# Designing a minibinder against a four helix bundle protein

The target is a four helix bundle protein from Eubacteriales.

Target sequence: MAVYKSRRKDAAAQFVADARELRKATVRIARKFPASYKYVTTGPLLQLASEVYMNALKGNSIYVHKDMSERDYELRHRYLAAATASADALLGEITFCYELVDDGNNFFRNKEEYERTFQTWTTLANNALSRLRGVMDSDKRRWNGYMRDRKAKTP

Starting binder: SGKVSKKEEKKLAEELKNFVKEQKEFLELLLKGGFSKEELREVVEDSKKDLEEFVKKKAPKSKKLKKLKKKLEKALEKKLEKVKKKMDQ

Computed backbone of the complex, before any changes:
Amino acid sequence: MAVYKSRRKDAAAQFVADARELRKATVRIARKFPASYKYVTTGPLLQLASEVYMNALKGNSIYVHKDMSERDYELRHRYLAAATASADALLGEITFCYELVDDGNNFFRNKEEYERTFQTWTTLANNALSRLRGVMDSDKRRWNGYMRDRKAKTP
Amino acid sequence: SGKVSKKEEKKLAEELKNFVKEQKEFLELLLKGGFSKEELREVVEDSKKDLEEFVKKKAPKSKKLKKLKKKLEKALEKKLEKVKKKMDQ
């Protein structure tokens, strides 16, 4: 049924989509920071967001299937682990920025907008982090199953 | 009165200039970070929207600030084209 195939395809791409949305949000939000933040934190924020997305893309390029080599499994895991580490670090940087940024920039209207912006940004970071961890857990379960099946077929 | 003082108008002009300077620097950071031309265009369009909103809210009847806004929008476009040219090298 086309519905099942469509849902599986969407689920398989979701961690990349979450990473992409996080990168887009990071650009949009960091652009509004005061100049003092741009030179101290903005570069790191952009780099971390890019690392999440690029490593998610690299990991996604390696399919998990029953005949995959151990080398390919480990390479995919390494990319996804790197994306996860960068997402975790990005969440930490977002928190740090929240603690230091005041709303004195004339292009931030009020405290409510500031709070909502950081809440949305934190949510996107947590979504990406949670999704990446879930994919790695699923990959590990599939890999372990494949290894058990291979042993059963090769007495 | 719907006019802002000359002192306030000068302050708002400096804020507009500083904002655009910061946006130009941000475009350089995006270039260094390997972001796409589409993403850079989006930043420029968002920056123009912010300039429009700022003038509309702070000094809607200031002809001087409206003229400055248009000049700054052109500066953003010029910077974008310069950065895009670097991306092609």

All structures and binding outcomes here are computed predictions, not measurements.

## Mutant 1

Q: Is predicted binding diminished in the Gln23Trp/Phe26Asp/Phe35Tyr variant?

A: Yes, greatly, and the starting binder remains the parent. The parent's Gln23 hydrogen-bonds to target Arg31, while helix 1's Phe26 rests against target Val27, Ala30, Arg31, Thr42 and Leu46. Its loop residue Phe35 meets target Arg23, Val27 and Leu46. The mutant cannot be placed reliably, but aspartate probably suits Phe26's largely nonpolar patch poorly.

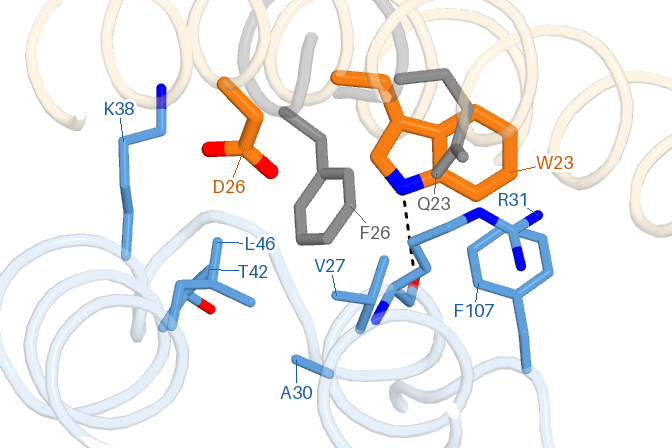
Phe26Asp and Gln23Trp near target Val27, Arg31 and Leu46, with old side chains gray, new ones orange and target residues blue. In every panel, a dashed line is a polar contact in that particular model; a bond that most other predictions lack is treated as absent in the text.

## Mutant 2

Q: Predicted gain, loss or no change from Glu15Arg/Leu29Gln/Leu30Ile/Ser36Ala?

A: Loss. The parent's Leu29 touches target Thr42, and Leu30 touches target Val27 and Leu46; the other two positions make little or no contact. Isoleucine's branching might fit less well, but no dependable pose shows this.

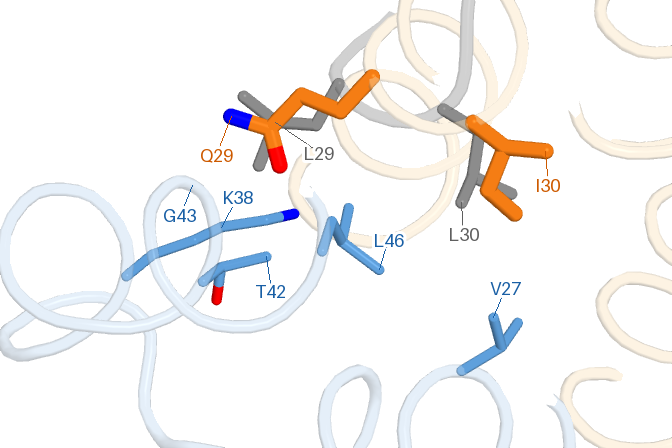
Leu29Gln and Leu30Ile beside target Val27, Thr42 and Leu46.

## Mutant 3

Q: Tighter or looser predicted binding after Phe19Val/Glu22Pro/Phe26Tyr?

A: Looser. The parent's Phe19 leans on target Phe107, and Glu22 hydrogen-bonds to the backbone of target Ala35. The mutant's placement is uncertain. Valine may fall short, proline may distort helix 1 here, or tyrosine's hydroxyl may crowd Phe26's site.

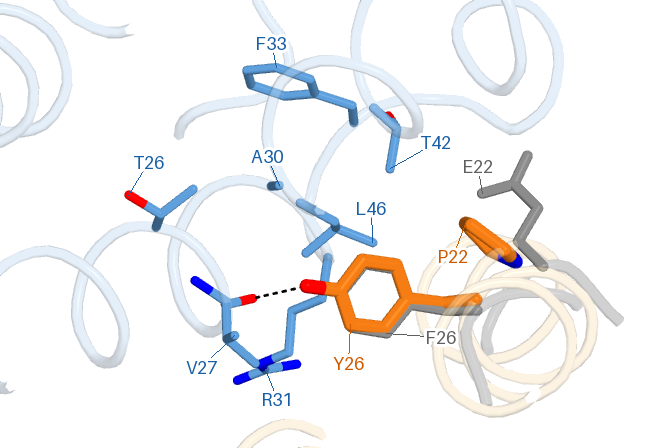
Phe26Tyr and Glu22Pro with target Val27, Ala30, Arg31 and Leu46.

## Mutant 4

Q: Does the Phe19Trp/Glu25Leu/Glu39Arg variant have diminished predicted binding?

A: Yes, severely. The parent's Glu39, on helix 2, forms a salt bridge with target Arg23, which arginine would likely repel. Tryptophan adds bulk near target Phe107, while binder Glu25 has no steady contact to lose. No trustworthy pose emerges.

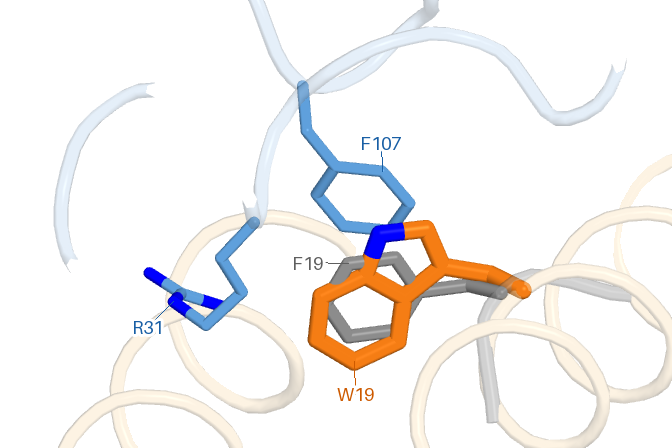
Phe19Trp, overlaid on the parent's pose, near target Arg31 and Phe107.

## Mutant 5

Q: Does Glu15His/Gln23Met/Glu25Tyr/Asp50Pro bring a predicted gain, loss or no change?

A: A large loss, with no reliable pose. The parent's Gln23 and Asp50 hold target Arg31 through hydrogen bonds and a salt bridge. Methionine and proline cannot reproduce these, and proline may also kink helix 2.

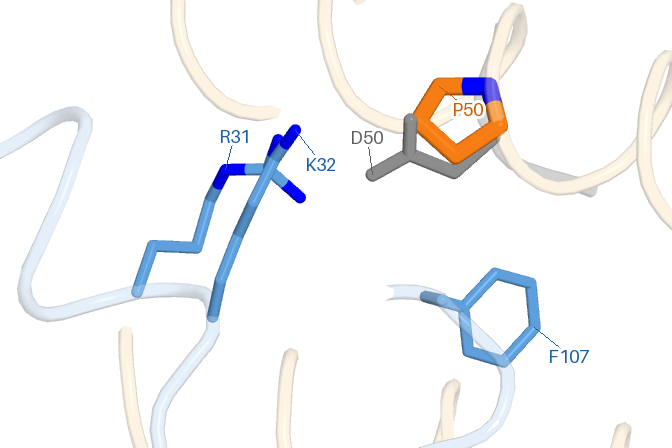
Asp50Pro, overlaid on the parent's pose, near target Arg31, Lys32 and Phe107.

## Mutant 6

Q: Is modelled binding tighter or looser after Gly33Ala/Glu39Asn/Asp50Asn?

A: Much looser. The parent's Gly33 only grazes target Ser50, but Glu39 and Asp50 pair with target Arg23 and Arg31. Neutralizing both acids plausibly explains the drop, though the mutant's position is unresolved.

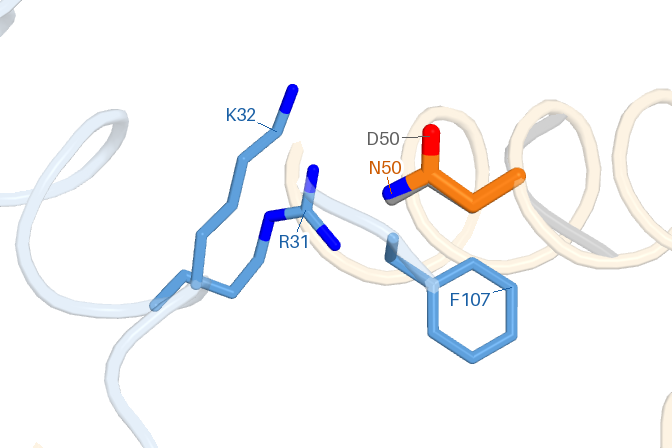
Asp50Asn, overlaid on the parent's pose, beside target Arg31, Lys32 and Phe107.

## Mutant 7

Q: Is expected binding diminished by Gln23Glu/Glu25Ala/Phe26Asn/Glu53Lys?

A: Yes, sharply, and the starting binder is still the parent. Asparagine removes binder Phe26's ring, and lysine reverses the charge that pairs binder Glu53 with target Arg109. Either could hurt; no credible pose tells them apart.

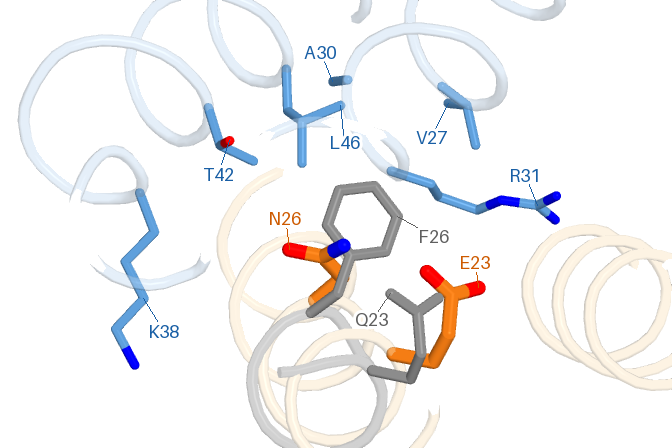
Phe26Asn and Gln23Glu near target Val27, Arg31, Thr42 and Leu46.

## Mutant 8

Q: Gain, loss or no change in predicted binding from Glu22Asp/Gly33His/Phe35Tyr?

A: Gain, and this becomes the parent. Binder Tyr35 keeps phenylalanine's contacts, reaches target Ser50 and hydrogen-bonds to the backbone of target Leu46. Binder His33 lies against target Leu46 and Gln47, where glycine offered no side chain. Binder Asp22 still touches target Ala35 but loses the hydrogen bond. The added contacts probably outweigh that loss, though no replacement is tested alone.

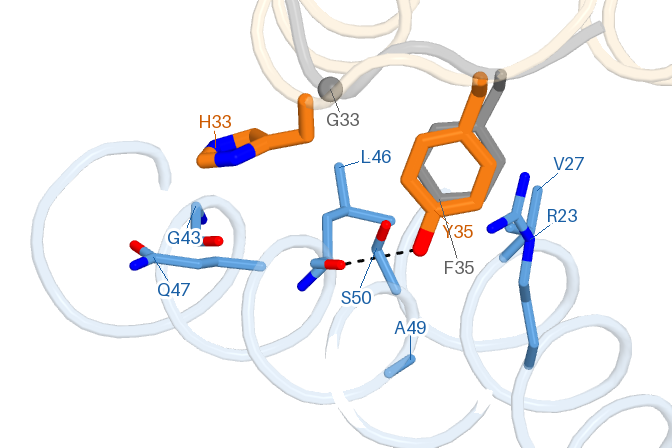
Phe35Tyr and Gly33His with target Arg23, Val27, Leu46, Gln47 and Ser50.

## Mutant 9

Q: Tighter or looser predicted binding after Gln23Met/Tyr35Lys/Asp46Ala?

A: Far looser, without a dependable pose. Lysine would replace binder Tyr35's ring with a positive charge beside target Arg23, and methionine forfeits binder Gln23's hydrogen bonding to target Arg31. The parent's Asp46 only brushes that arginine.

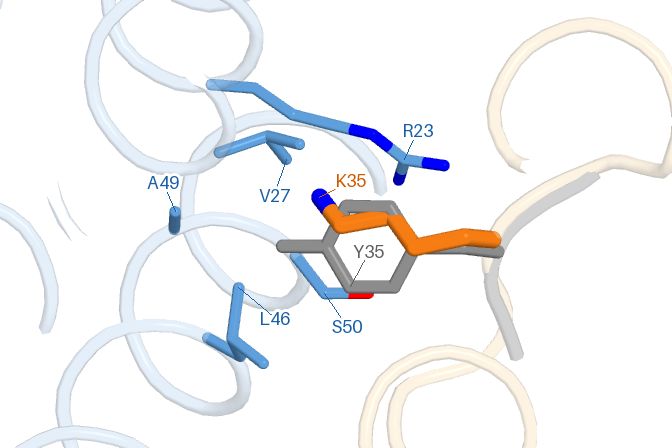
Tyr35Lys, overlaid on the parent's pose, near target Arg23, Val27 and Leu46.

## Mutant 10

Q: Is predicted binding diminished in the Asp22Leu/Gly34Tyr/Tyr35Asp variant?

A: Yes, greatly. Yet binder Tyr34 takes over Tyr35's contacts, hydrogen bond included, as Asp35 disengages, and binder Leu22 still touches target Ala35. These contacts do not explain the loss; removing the loop's glycine may introduce strain.

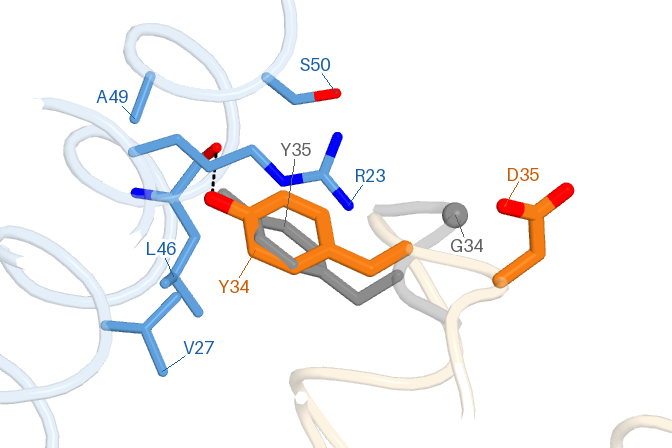
Gly34Tyr and Tyr35Asp beside target Arg23, Val27, Leu46 and Ser50.

## Mutant 11

Q: Predicted gain, loss or no change from Phe26Val/Ser47Glu/Phe54Lys?

A: Loss. Binder Val26 reaches only target Arg31, and binder Leu29 loses touch with target Leu46. Binder positions 47 and 54 make little or no contact before or after. A new salt bridge from binder Asp22 to target Lys38 apparently cannot make up for the missing ring at 26.

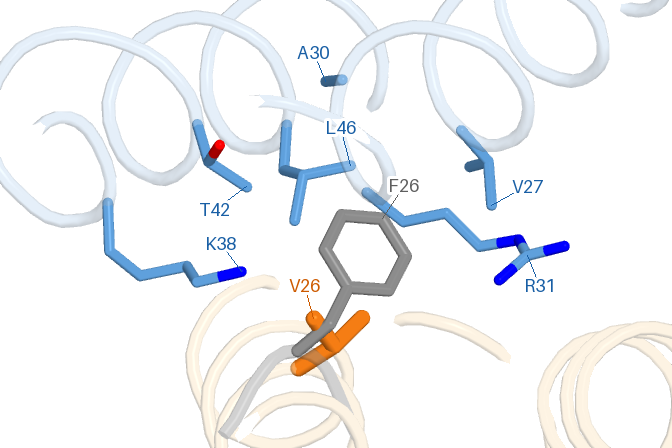
Phe26Val with target Val27, Ala30, Arg31, Thr42 and Leu46.

## Mutant 12

Q: Is computed binding tighter or looser after Gln23Asn/Asp46Leu/Lys57Arg?

A: Tighter, making this the parent. Binder Leu46 nestles against target Arg28 and Arg31, whose long side chains offer nonpolar surface. Binder Arg57 now touches target Arg109 despite their like charges, while Asn23 gives up glutamine's hydrogen bonds to target Arg31. Binder Glu42 gains a salt bridge with target Arg28, and binder Asp22 and Glu25 gain contact with target Pro34 and Ala35, respectively. The benefit may be shared.

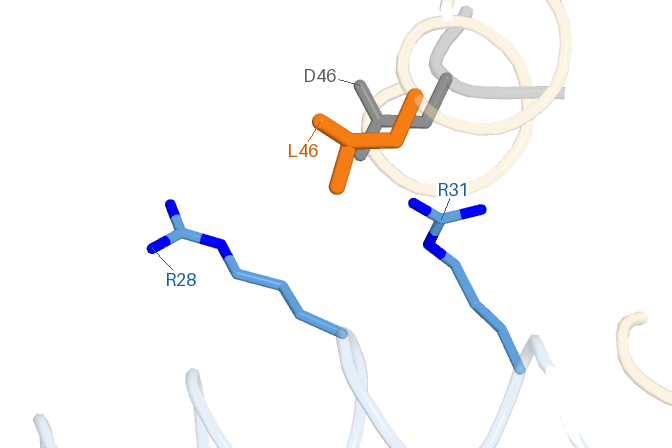
Asp46Leu beside target Arg28 and Arg31.

## Mutant 13

Q: Does Lys3Glu/Leu12Asp/Glu15Pro/Leu29Glu diminish predicted binding?

A: No, it is enhanced, and all four replacements carry forward. Binder Glu29 keeps leucine's contact with target Lys38 but loses target Thr42. Binder positions 3 and 12 have no steady contact, and 15 still just skims target Phe107. The contacts explain little, though added negative charge may suit this basic surface.

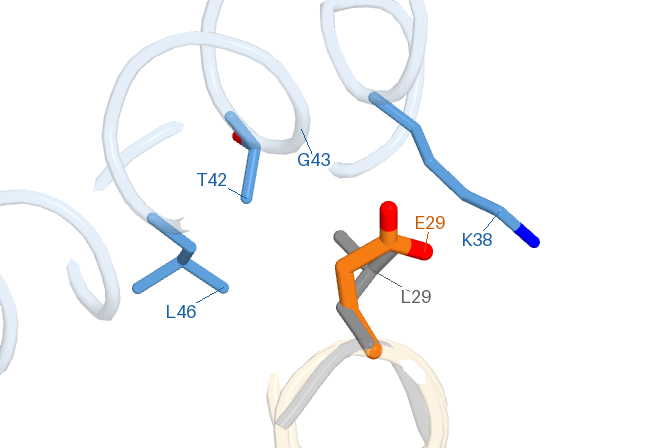
Leu29Glu near target Lys38 and Thr42.

## Mutant 14

Q: Gain, loss or no change expected from Asp22Ser/Glu25Met/Phe54Leu?

A: A large loss. The parent's Asp22 and Glu25 engage the target's Pro34–Ala35 loop, with Asp22 hydrogen-bonding to its backbone, while Phe54 meets target Phe107. The mutant adopts a different pose and loses these contacts, suggesting they help orient the binder.

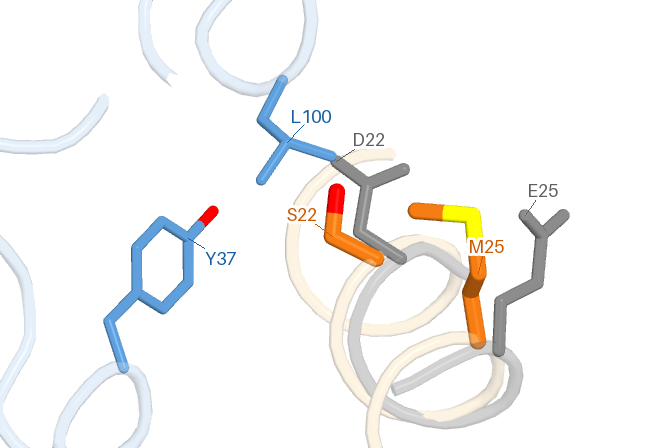
Asp22Ser and Glu25Met, with the parent overlaid on the new pose, near target Tyr37 and Leu100.

## Mutant 15

Q: Tighter or looser predicted binding after Asp22Tyr/Leu30Ile/Arg57Gln?

A: Much looser. The replacements alter contacts with the target's Pro34–Ala35 loop, Val27/Leu46 patch and Arg109, respectively. With no reliable pose, the cause remains open.

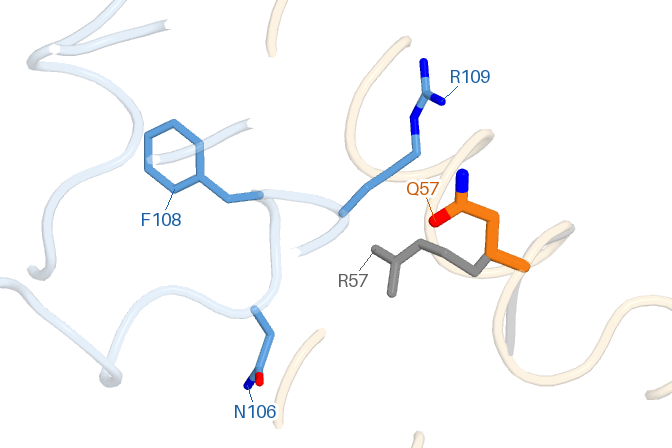
Arg57Gln, overlaid on the parent's pose, near target Asn106, Phe108 and Arg109.

## What the target wants

Mutant 13 is the best design, combining the replacements of mutants 8, 12 and 13. It is predicted to bind far better than the starting binder, with a confidently modelled interface.

Final binder: SGEVSKKEEKKDAEPLKNFVKDNKEFLEELLKHGYSKEELREVVELSKKDLEEFVKRKAPKSKKLKKLKKKLEKALEKKLEKVKKKMDQ

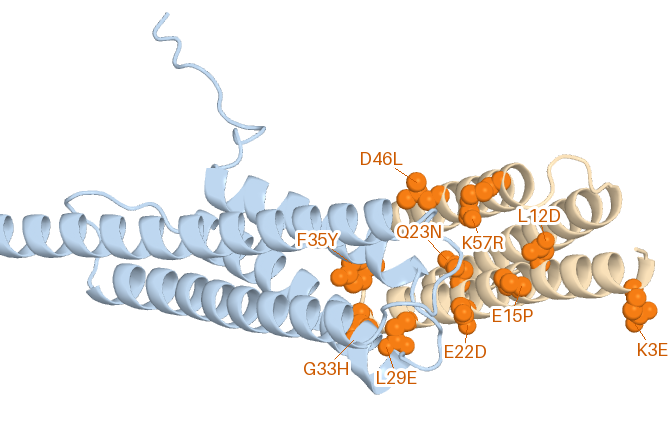
The final complex, with the target pale blue, the binder pale orange and changed side chains as orange spheres.

Because replacements always come in groups, each position's role is an inference. The predictions favor binder Phe26 and Leu30 covering target Val27 and Leu46, bordered by His33 and a Tyr35 that hydrogen-bonds to the target backbone. Binder Phe19 and Phe54 supply rings against target Phe107.

They also favor acids at binder 39, 42 and 50, pairing with target Arg23, Arg28 and Arg31. Nonpolar binder Val43 and Leu46 flank target Arg31, and small polar Asn23 and Ser47 hydrogen-bond to it in the final model. Binder Asp22 anchors the target's Ala35 loop.

The predictions argue against replacing Phe26, putting a charge at binder 35, removing the acids at 39 and 50, or placing proline at 22 or 50.